# Tuning a minibinder against a branched-chain amino acid permease protein

The binder covers a stretch of β-strand on the target and two neighbouring loops, one presenting a proline and a phenylalanine, the other an arginine, a glycine and a pair of prolines. The target is a branched-chain amino acid transport system permease protein from Hyphomicrobiales, and the binder is a helical miniprotein of 79 residues. All structures and effects described here come from computation rather than experiment.

Target sequence: MLPLEYDRSEDRDIIVRDRFDGFRREYLRTLVNPEVIEEHRQSALGQHSEKLERLLIYFRQRPLEQRYAVRAIEPFRRYQVVRLSGRRGVPPRLVDGAIYTSANDARHGLFLRCIRDLLET

Starting binder: MSKAEKYDLEKERIEKEGDSMVTQIIKTAEEIANSSESREEKIAKLKFFFEVNREVAGELYPPVVKWVEEKYGLSLGLL

Structure prediction before any mutation:
């Protein structure tokens, strides 16, 4: 049997996807500045600037085991940030000992963790 | 089977599939639903509570919300 022409399209797709992901993260890091961070602190929900919204979309698209969530401990009074396991029946784990007194402050703490992860990868 | 027994069995099923945080979400939701506040205030508080805990509940969010709605005769508009 003659050798068939080897199709490397899967390898090319992987390489292109990896380079796109790398460029996407580099671009997103350029959006991180004090104005975007303060914007999020003032209002973690609602309409956001384009820069902030691009960051939030990226964070929401991460695999579950790389995402954080807010947990309400005591309704309307105490909140914490947890890291999701991505597996049913495996509980989230605490990221630190911080307790927030509002959902907005907890969402901001979660956001700062996502920013840290983006800057460190 | 009584309605109360039906709801208890479904709650046990959800808690068996969940983790300790899902169990706490159900417990707190029941405390809100059983409070002395008006129906409108209970609905507002439950909506807020479930929205905050949505990701912690994960795939169990729909059955937990539905269970609370059915047991307490509430419409939360979350599903």
């Amino acid at each position: 049997m003659l050798p068939l022409e080897y199709d490397r399209s899967e390898d090319r797709d992987i390489i292109v996807r990896d380079r796109f992901d790398g460029f996407r993260r580099e671009y997103l890091r350029t959006l991180v500045n004090p104005e975007v961070i303060e914007e999020h602190r003032q209002s973690a929900l609602g309409q956001h600037s384009e820069k902030l919204e691009r960051l939030l979309i990226y964070f929401r698209q991460r695999p579950l085991e790389q995402r954080y969530a807010v947990r309400a401990i005591e309704p309307f009074r105490r909140y914490q940030v947890v890291r999701l396991s991505g597996r049913r029946g495996v509980p989230p784990r605490l990221v630190d000992g911080a307790i927030y007194t509002s959902a907005n402050d907890a969402r901001h703490g979660l956001f700062l963790r996502c920013i840290r992860d983006l800057l460190e990868t | 089977m009584s309605k109360a027994e039906k709801y208890d069995l479904e709650k046990e099923r959800i808690e068996k599939e969940g983790d300790s945080m899902v169990t706490q979400i159900i417990k707190t939701a029941e405390e809100i639903a059983n409070s002395s506040e008006s129906r409108e205030e209970k609905i507002a508080k439950l909506k807020f509570f479930f929205e905050v805990n949505r990701e912690v509940a994960g795939e169990l969010y729909p059955p937990v919300v539905k269970w609370v709605e059915e047991k307490y005769g509430l419409s939360l508009g979350l599903l």

Each variant is built on the running best, initially the starting binder, and compared with it. Substitutions are always in the binder.

## The face over the strands and flanking loops

Met21Ile changes a helix 2 residue that rests against the target's Arg71 and Pro92. The variant's predicted binding underperforms the running best. No reliable bound arrangement emerges, so there are no new contacts to inspect, but a shorter, β-branched side chain may be unable to span both partners.

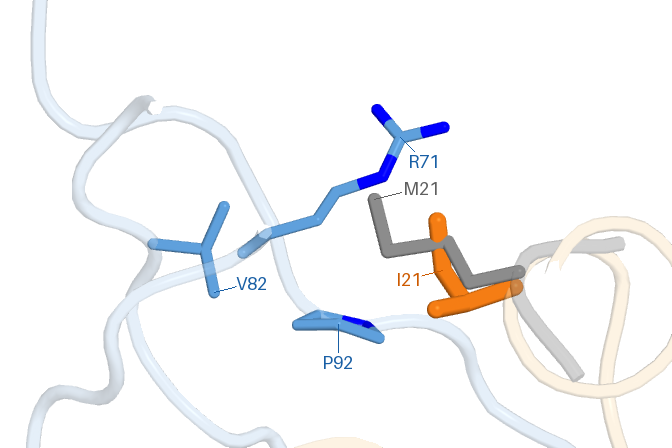
Met21Ile near target Arg71, Val82 and Pro92, with the old side chain in gray, the new one in orange and target residues in blue. In every panel, a dashed line is a polar contact in that particular model; some don't hold up in repeat predictions, and the text doesn't count them.

Met21Arg puts a long, charged side chain at the same contact with target Arg71 and Pro92. The binder bearing it is predicted to fall far below the running best, and its placement is uncertain. Arginine has the reach, but probably suffers from bringing positive charge next to Arg71. Met21 stays.

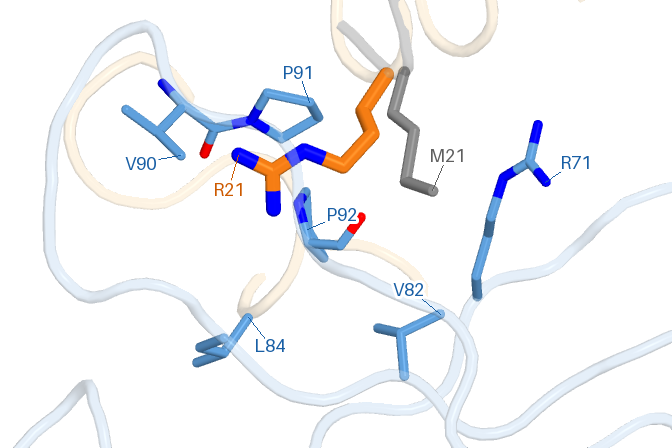
Met21Arg, overlaid on the earlier design's pose, near target Arg71, Val82, Leu84 and Pro92.

Val52Ala trims a helix 3 residue that sits on target Ala72 and Tyr79. Carrying it, the binder is expected to bind far worse than the running best. The model cannot settle on a complex, and losing two methyl groups plausibly leaves a gap in the nonpolar packing.

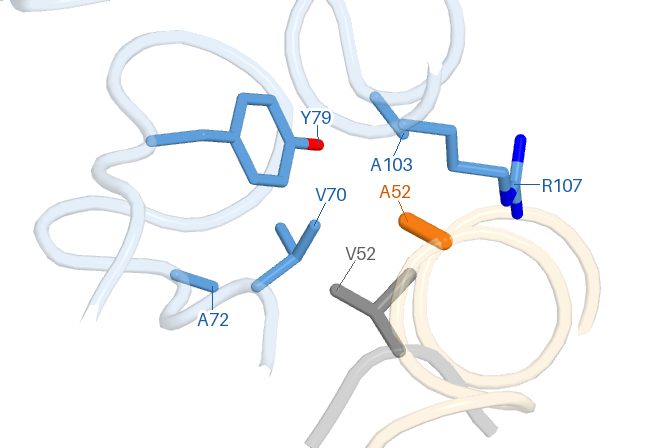
Val52Ala with target Val70, Ala72 and Tyr79.

Asp19Lys reverses the charge of a binder loop residue lying against target Gly89 and Pro91. Its modelled binding is weaker than that of the running best, with no dependable pose. That target loop also carries Arg88, so a short acidic side chain may suit it better than a long basic one.

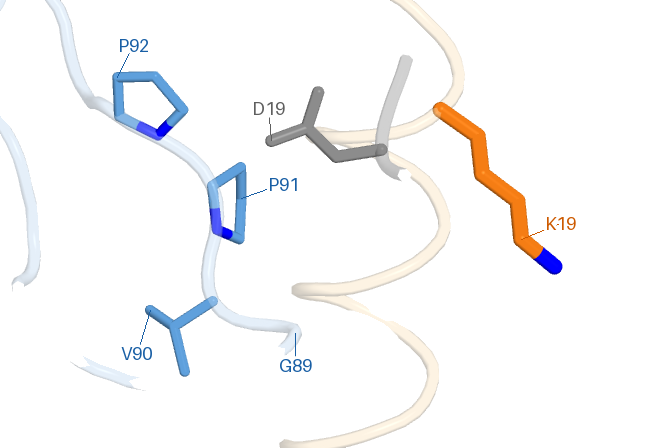
Asp19Lys beside the target loop from Gly89 to Pro92.

Lys45Val shortens a helix 3 residue that leans on target Phe76. The binder bearing it is computed to underperform the running best, and its contacts are unresolved. Lysine's methylene groups can lie along an aromatic ring, and valine probably cannot reach as far.

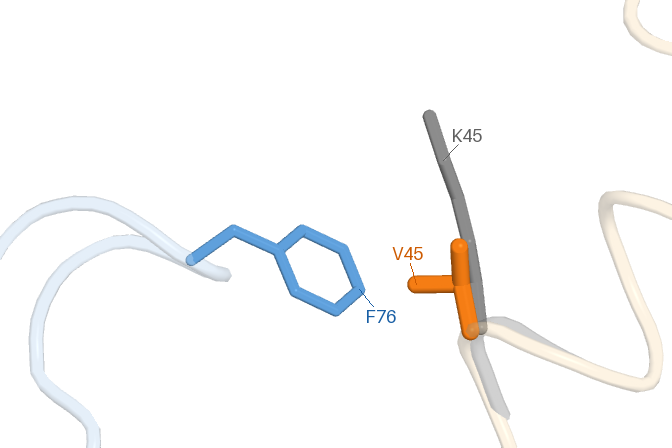
Lys45Val, overlaid on the earlier design's pose, with target Phe76.

Asp19Ile and Gln24Glu come together, one at the contact with target Gly89 and Pro91, the other where helix 2 grazes target Arg71. With both, the binder is predicted to bind far worse than the running best. There is no trustworthy complex, and this variant alone cannot separate the two effects.

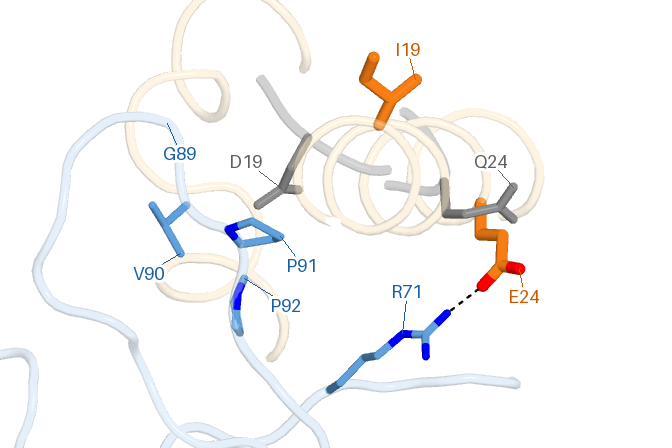
Asp19Ile and Gln24Glu with target Arg71 and the loop from Gly89 to Pro92.

## Around the target's arginines

Phe49Met replaces a ring that covers target Ala72, while Glu59Asp shortens a loop residue that lies against target Arg88 and forms a salt bridge with it. The variant's predicted binding falls far short of the running best. Its geometry is uncertain, and lost aromatic packing, an overstretched ion pair or both could be responsible.

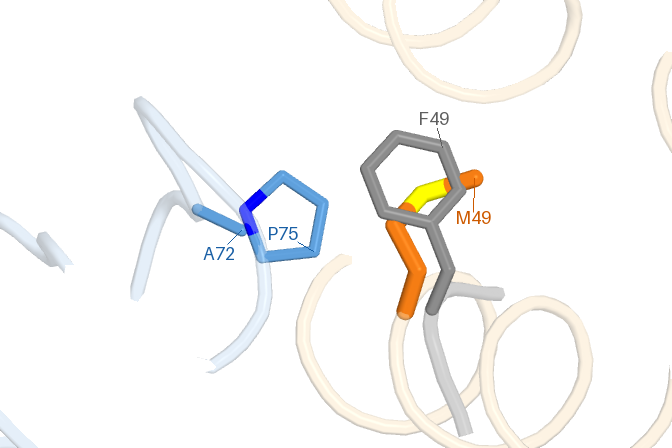
Phe49Met with target Ala72 and Pro75.

Glu17Lys in helix 1 and Glu55Ile in helix 3 replace acids that pair with target Arg88 and Arg67, respectively. The binder bearing them is expected to underperform the running best by a wide margin, and it cannot be placed with confidence. Neither new side chain can form those salt bridges, and the lysine may also repel Arg88.

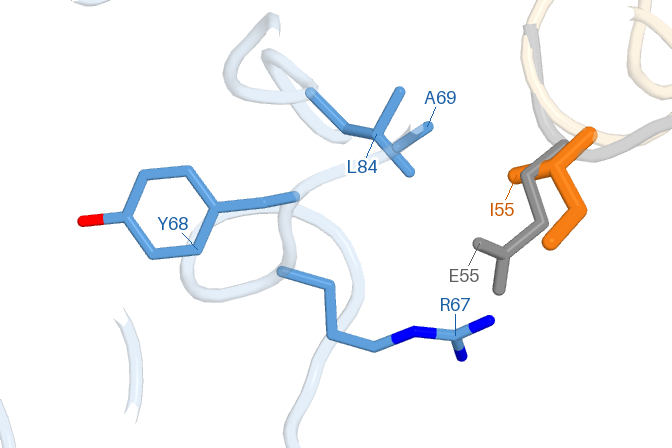
Glu55Ile with target Arg67, Tyr68, Ala69 and Leu84.

Glu55Phe changes only the partner of target Arg67. Carrying it, the binder is predicted to bind worse than the running best. No clear pose results, and the likely reading is that a hydrophobic side chain here does not repay the lost salt bridge.

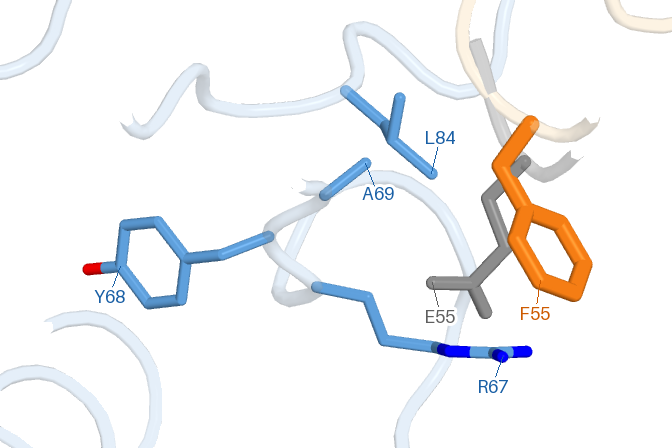
Glu55Phe with target Arg67, Tyr68, Ala69 and Leu84.

Gln24Glu now appears alone, turning the amide that skims target Arg71 into an acid. The variant's predicted binding far outperforms the running best, and it becomes the new running best. Glu24 still only brushes Arg71. Elsewhere, binder Asp19 gains contact with target Val90, binder Thr28 leaves target Pro75, and binder Glu59 keeps its salt bridge to Arg88 but loses the accompanying packing.

These shifts do not explain so large a gain, though attraction to the nearby arginine may contribute, since charges interact without close contact. The result also points to Asp19Ile as the harmful half of the earlier pair.

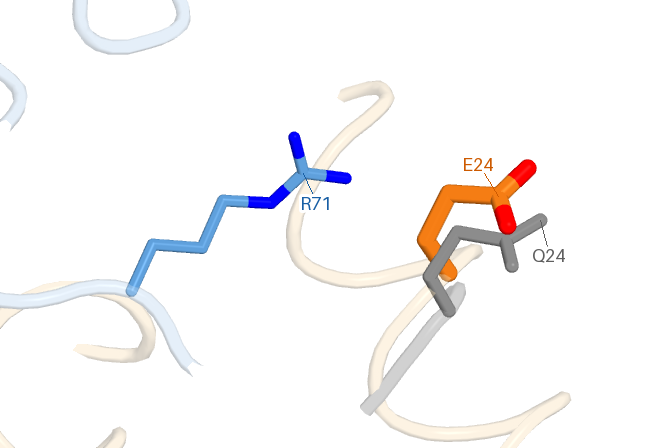
Gln24Glu with target Arg71.

## Helix 3 and the binder's loops

Gly18Thr adds a side chain to a loop position just within reach of target Gly89, and Lys45Trp puts a bulky ring at the contact with target Phe76. The binder bearing both is computed to perform far below the running best, which now includes Glu24. No reliable complex is available. Threonine could strain a turn that needs glycine's flexibility, or tryptophan could crowd Phe76.

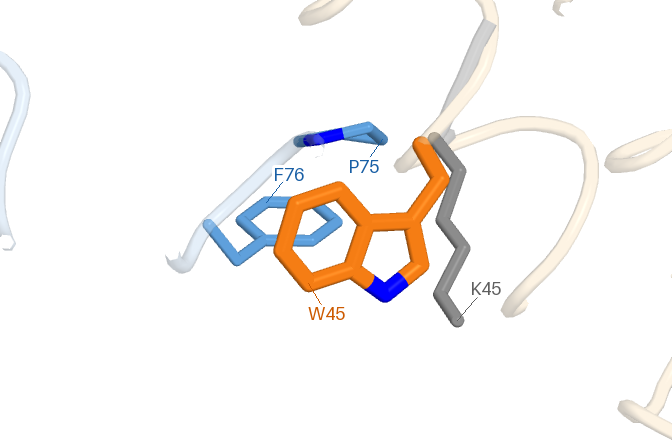
Lys45Trp, overlaid on the earlier design's pose, with target Pro75 and Phe76.

Asn53Leu replaces a helix 3 amide that touches target Ala72 and hydrogen bonds to its backbone. Carrying it, the binder is expected to bind far worse than the running best, with no settled position on the target. Leucine is similar in size but cannot make that bond, and probably leaves a polar group on the strand without a partner.

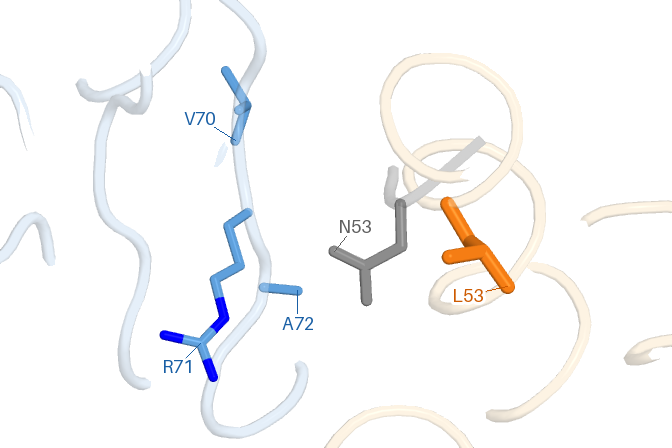
Asn53Leu, overlaid on the earlier design's pose, with target Val70, Arg71 and Ala72.

Val52Leu enlarges a residue that, in the running best, nestles among target Val70, Ala72 and Tyr79. Modelled binding drops far below the running best, and the new contacts cannot be read. Since alanine also does badly, this site appears to need valine's particular size and shape.

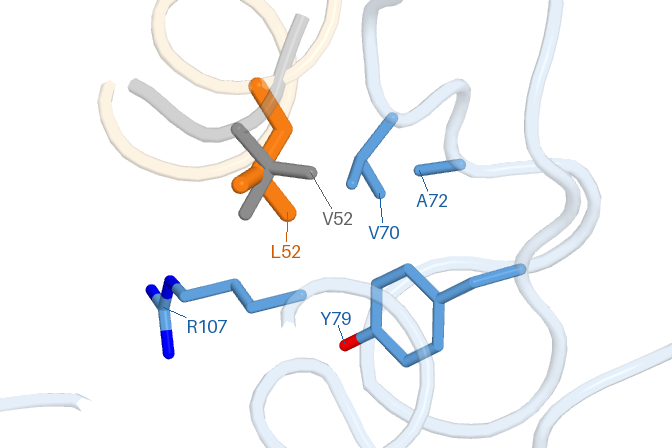
Val52Leu with target Val70, Ala72, Tyr79 and Arg107.

Asp19Ile returns with Glu59Gln, altering the contact with target Gly89, Val90 and Pro91 and neutralising the partner of target Arg88. The binder bearing this pair is predicted to trail the running best by a long way, again without a dependable structure. Isoleucine at 19 is already suspect, so the cost of Glu59Gln itself remains unknown.

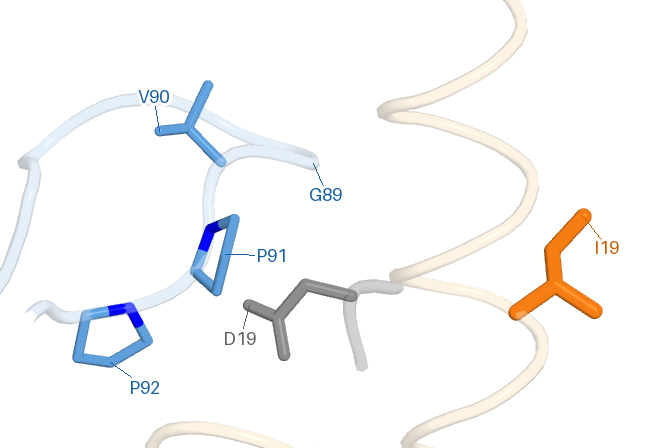
Asp19Ile, overlaid on the earlier design's pose, beside target Gly89, Val90, Pro91 and Pro92.

## The target's Pro75, Phe76 and Tyr79 patch

Ile32Ser changes a helix 2 residue in glancing contact with target Pro75, and Lys45Met removes the charge from the side chain on target Phe76. Carrying both, the binder is computed to bind far worse than the running best. Its placement is unclear. Serine may weaken local hydrophobic packing or the helix itself, and lysine's charge may matter as well as its length.

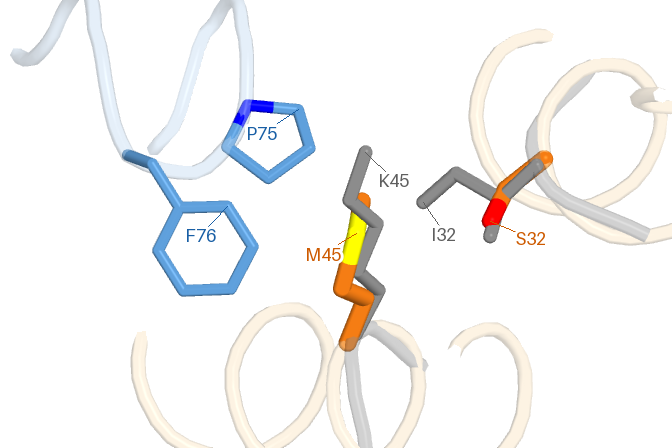
Lys45Met and Ile32Ser, overlaid on the earlier design's pose, with target Pro75 and Phe76.

Phe48Asp swaps a helix 3 ring, set against target Phe76 and Tyr79, for a small acid. The variant's predicted binding outperforms the running best, and the substitution is carried forward. Asp48 still touches Phe76 and now forms a hydrogen bond with Tyr79. A carboxylate is a good acceptor for a tyrosine hydroxyl, which seems to be worth more here than the aromatic packing.

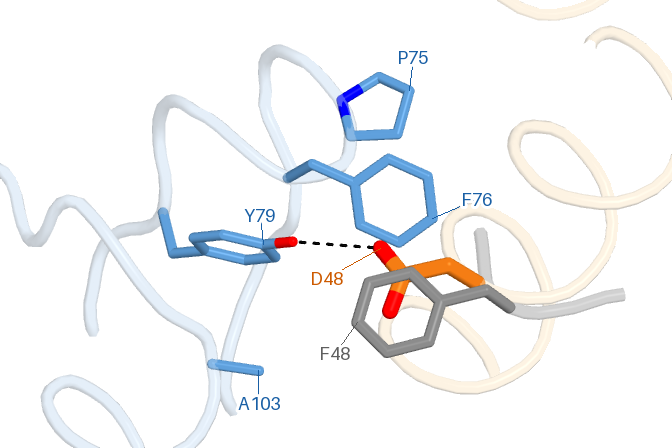
Phe48Asp with target Pro75, Phe76 and Tyr79.

Lys16Arg alters a helix 1 residue with no consistent target contact, while Asp48Glu lengthens the acid that meets target Phe76 and Tyr79. The binder bearing both is predicted to outperform the running best, and both are kept. Arg16 makes no lasting contact either, whereas Glu48 retains the Phe76 contact and the Tyr79 hydrogen bond and also reaches target Pro75. The extra methylene is a plausible explanation, but neither substitution is tested alone.

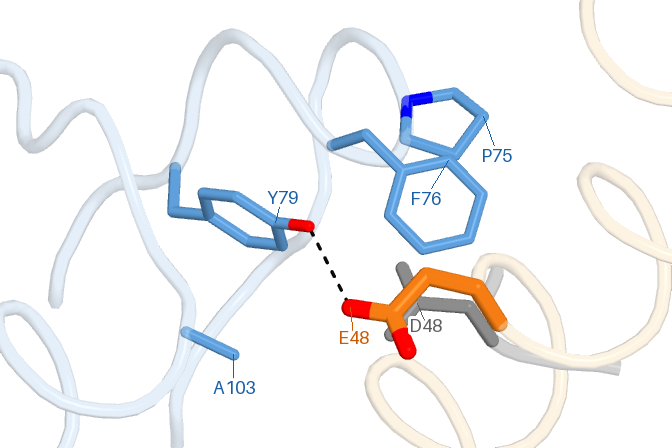
Asp48Glu with target Pro75, Phe76 and Tyr79.

## The interface as a whole

The best design overall carries Lys16Arg, Gln24Glu and Phe48Glu relative to the start. It is predicted to bind far better than the starting binder, and its interface is modelled with confidence.

Final binder: MSKAEKYDLEKERIEREGDSMVTEIIKTAEEIANSSESREEKIAKLKEFFEVNREVAGELYPPVVKWVEEKYGLSLGLL

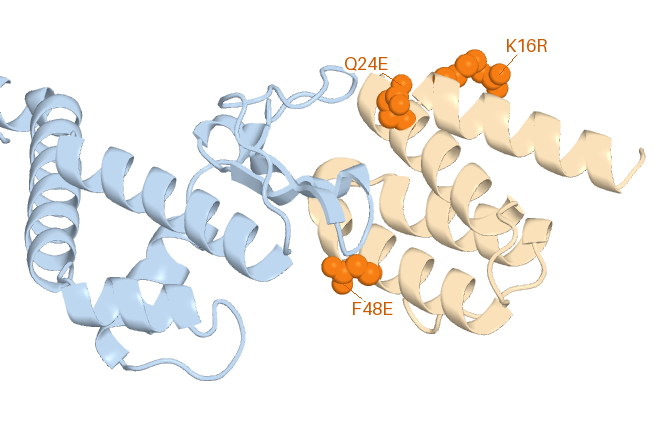
The final complex, with the target in pale blue, the binder in pale orange and side chains that differ from the start as orange spheres.

Over the target's strands, the predictions favor a close fit: valine at binder position 52 against Val70, Ala72 and Tyr79, asparagine at 53 bonding to the Ala72 backbone, and a flexible, nonpolar methionine at 21 between Arg71 and Pro92. Binder Ile32, Phe49 and Val56 add further packing, though none is varied on its own. At the target's aromatic patch, the preference is for lysine at 45 along Pro75 and Phe76, and an acid at 48 that can accept a hydrogen bond from Tyr79.

Near the target's arginines, the predictions favor acidic binder residues: Glu24 by Arg71, Asp19 on the loop following Arg88, and probably Glu59, which pairs with Arg88 itself. Glu17 and Glu55 are retained, although their initial salt bridges are not among the final contacts. The changes to avoid are positive charge at 19 or 21, short branched side chains at 21 or 45, resizing Val52, and hydrophobic replacements for Asp19, Asn53 or Glu55.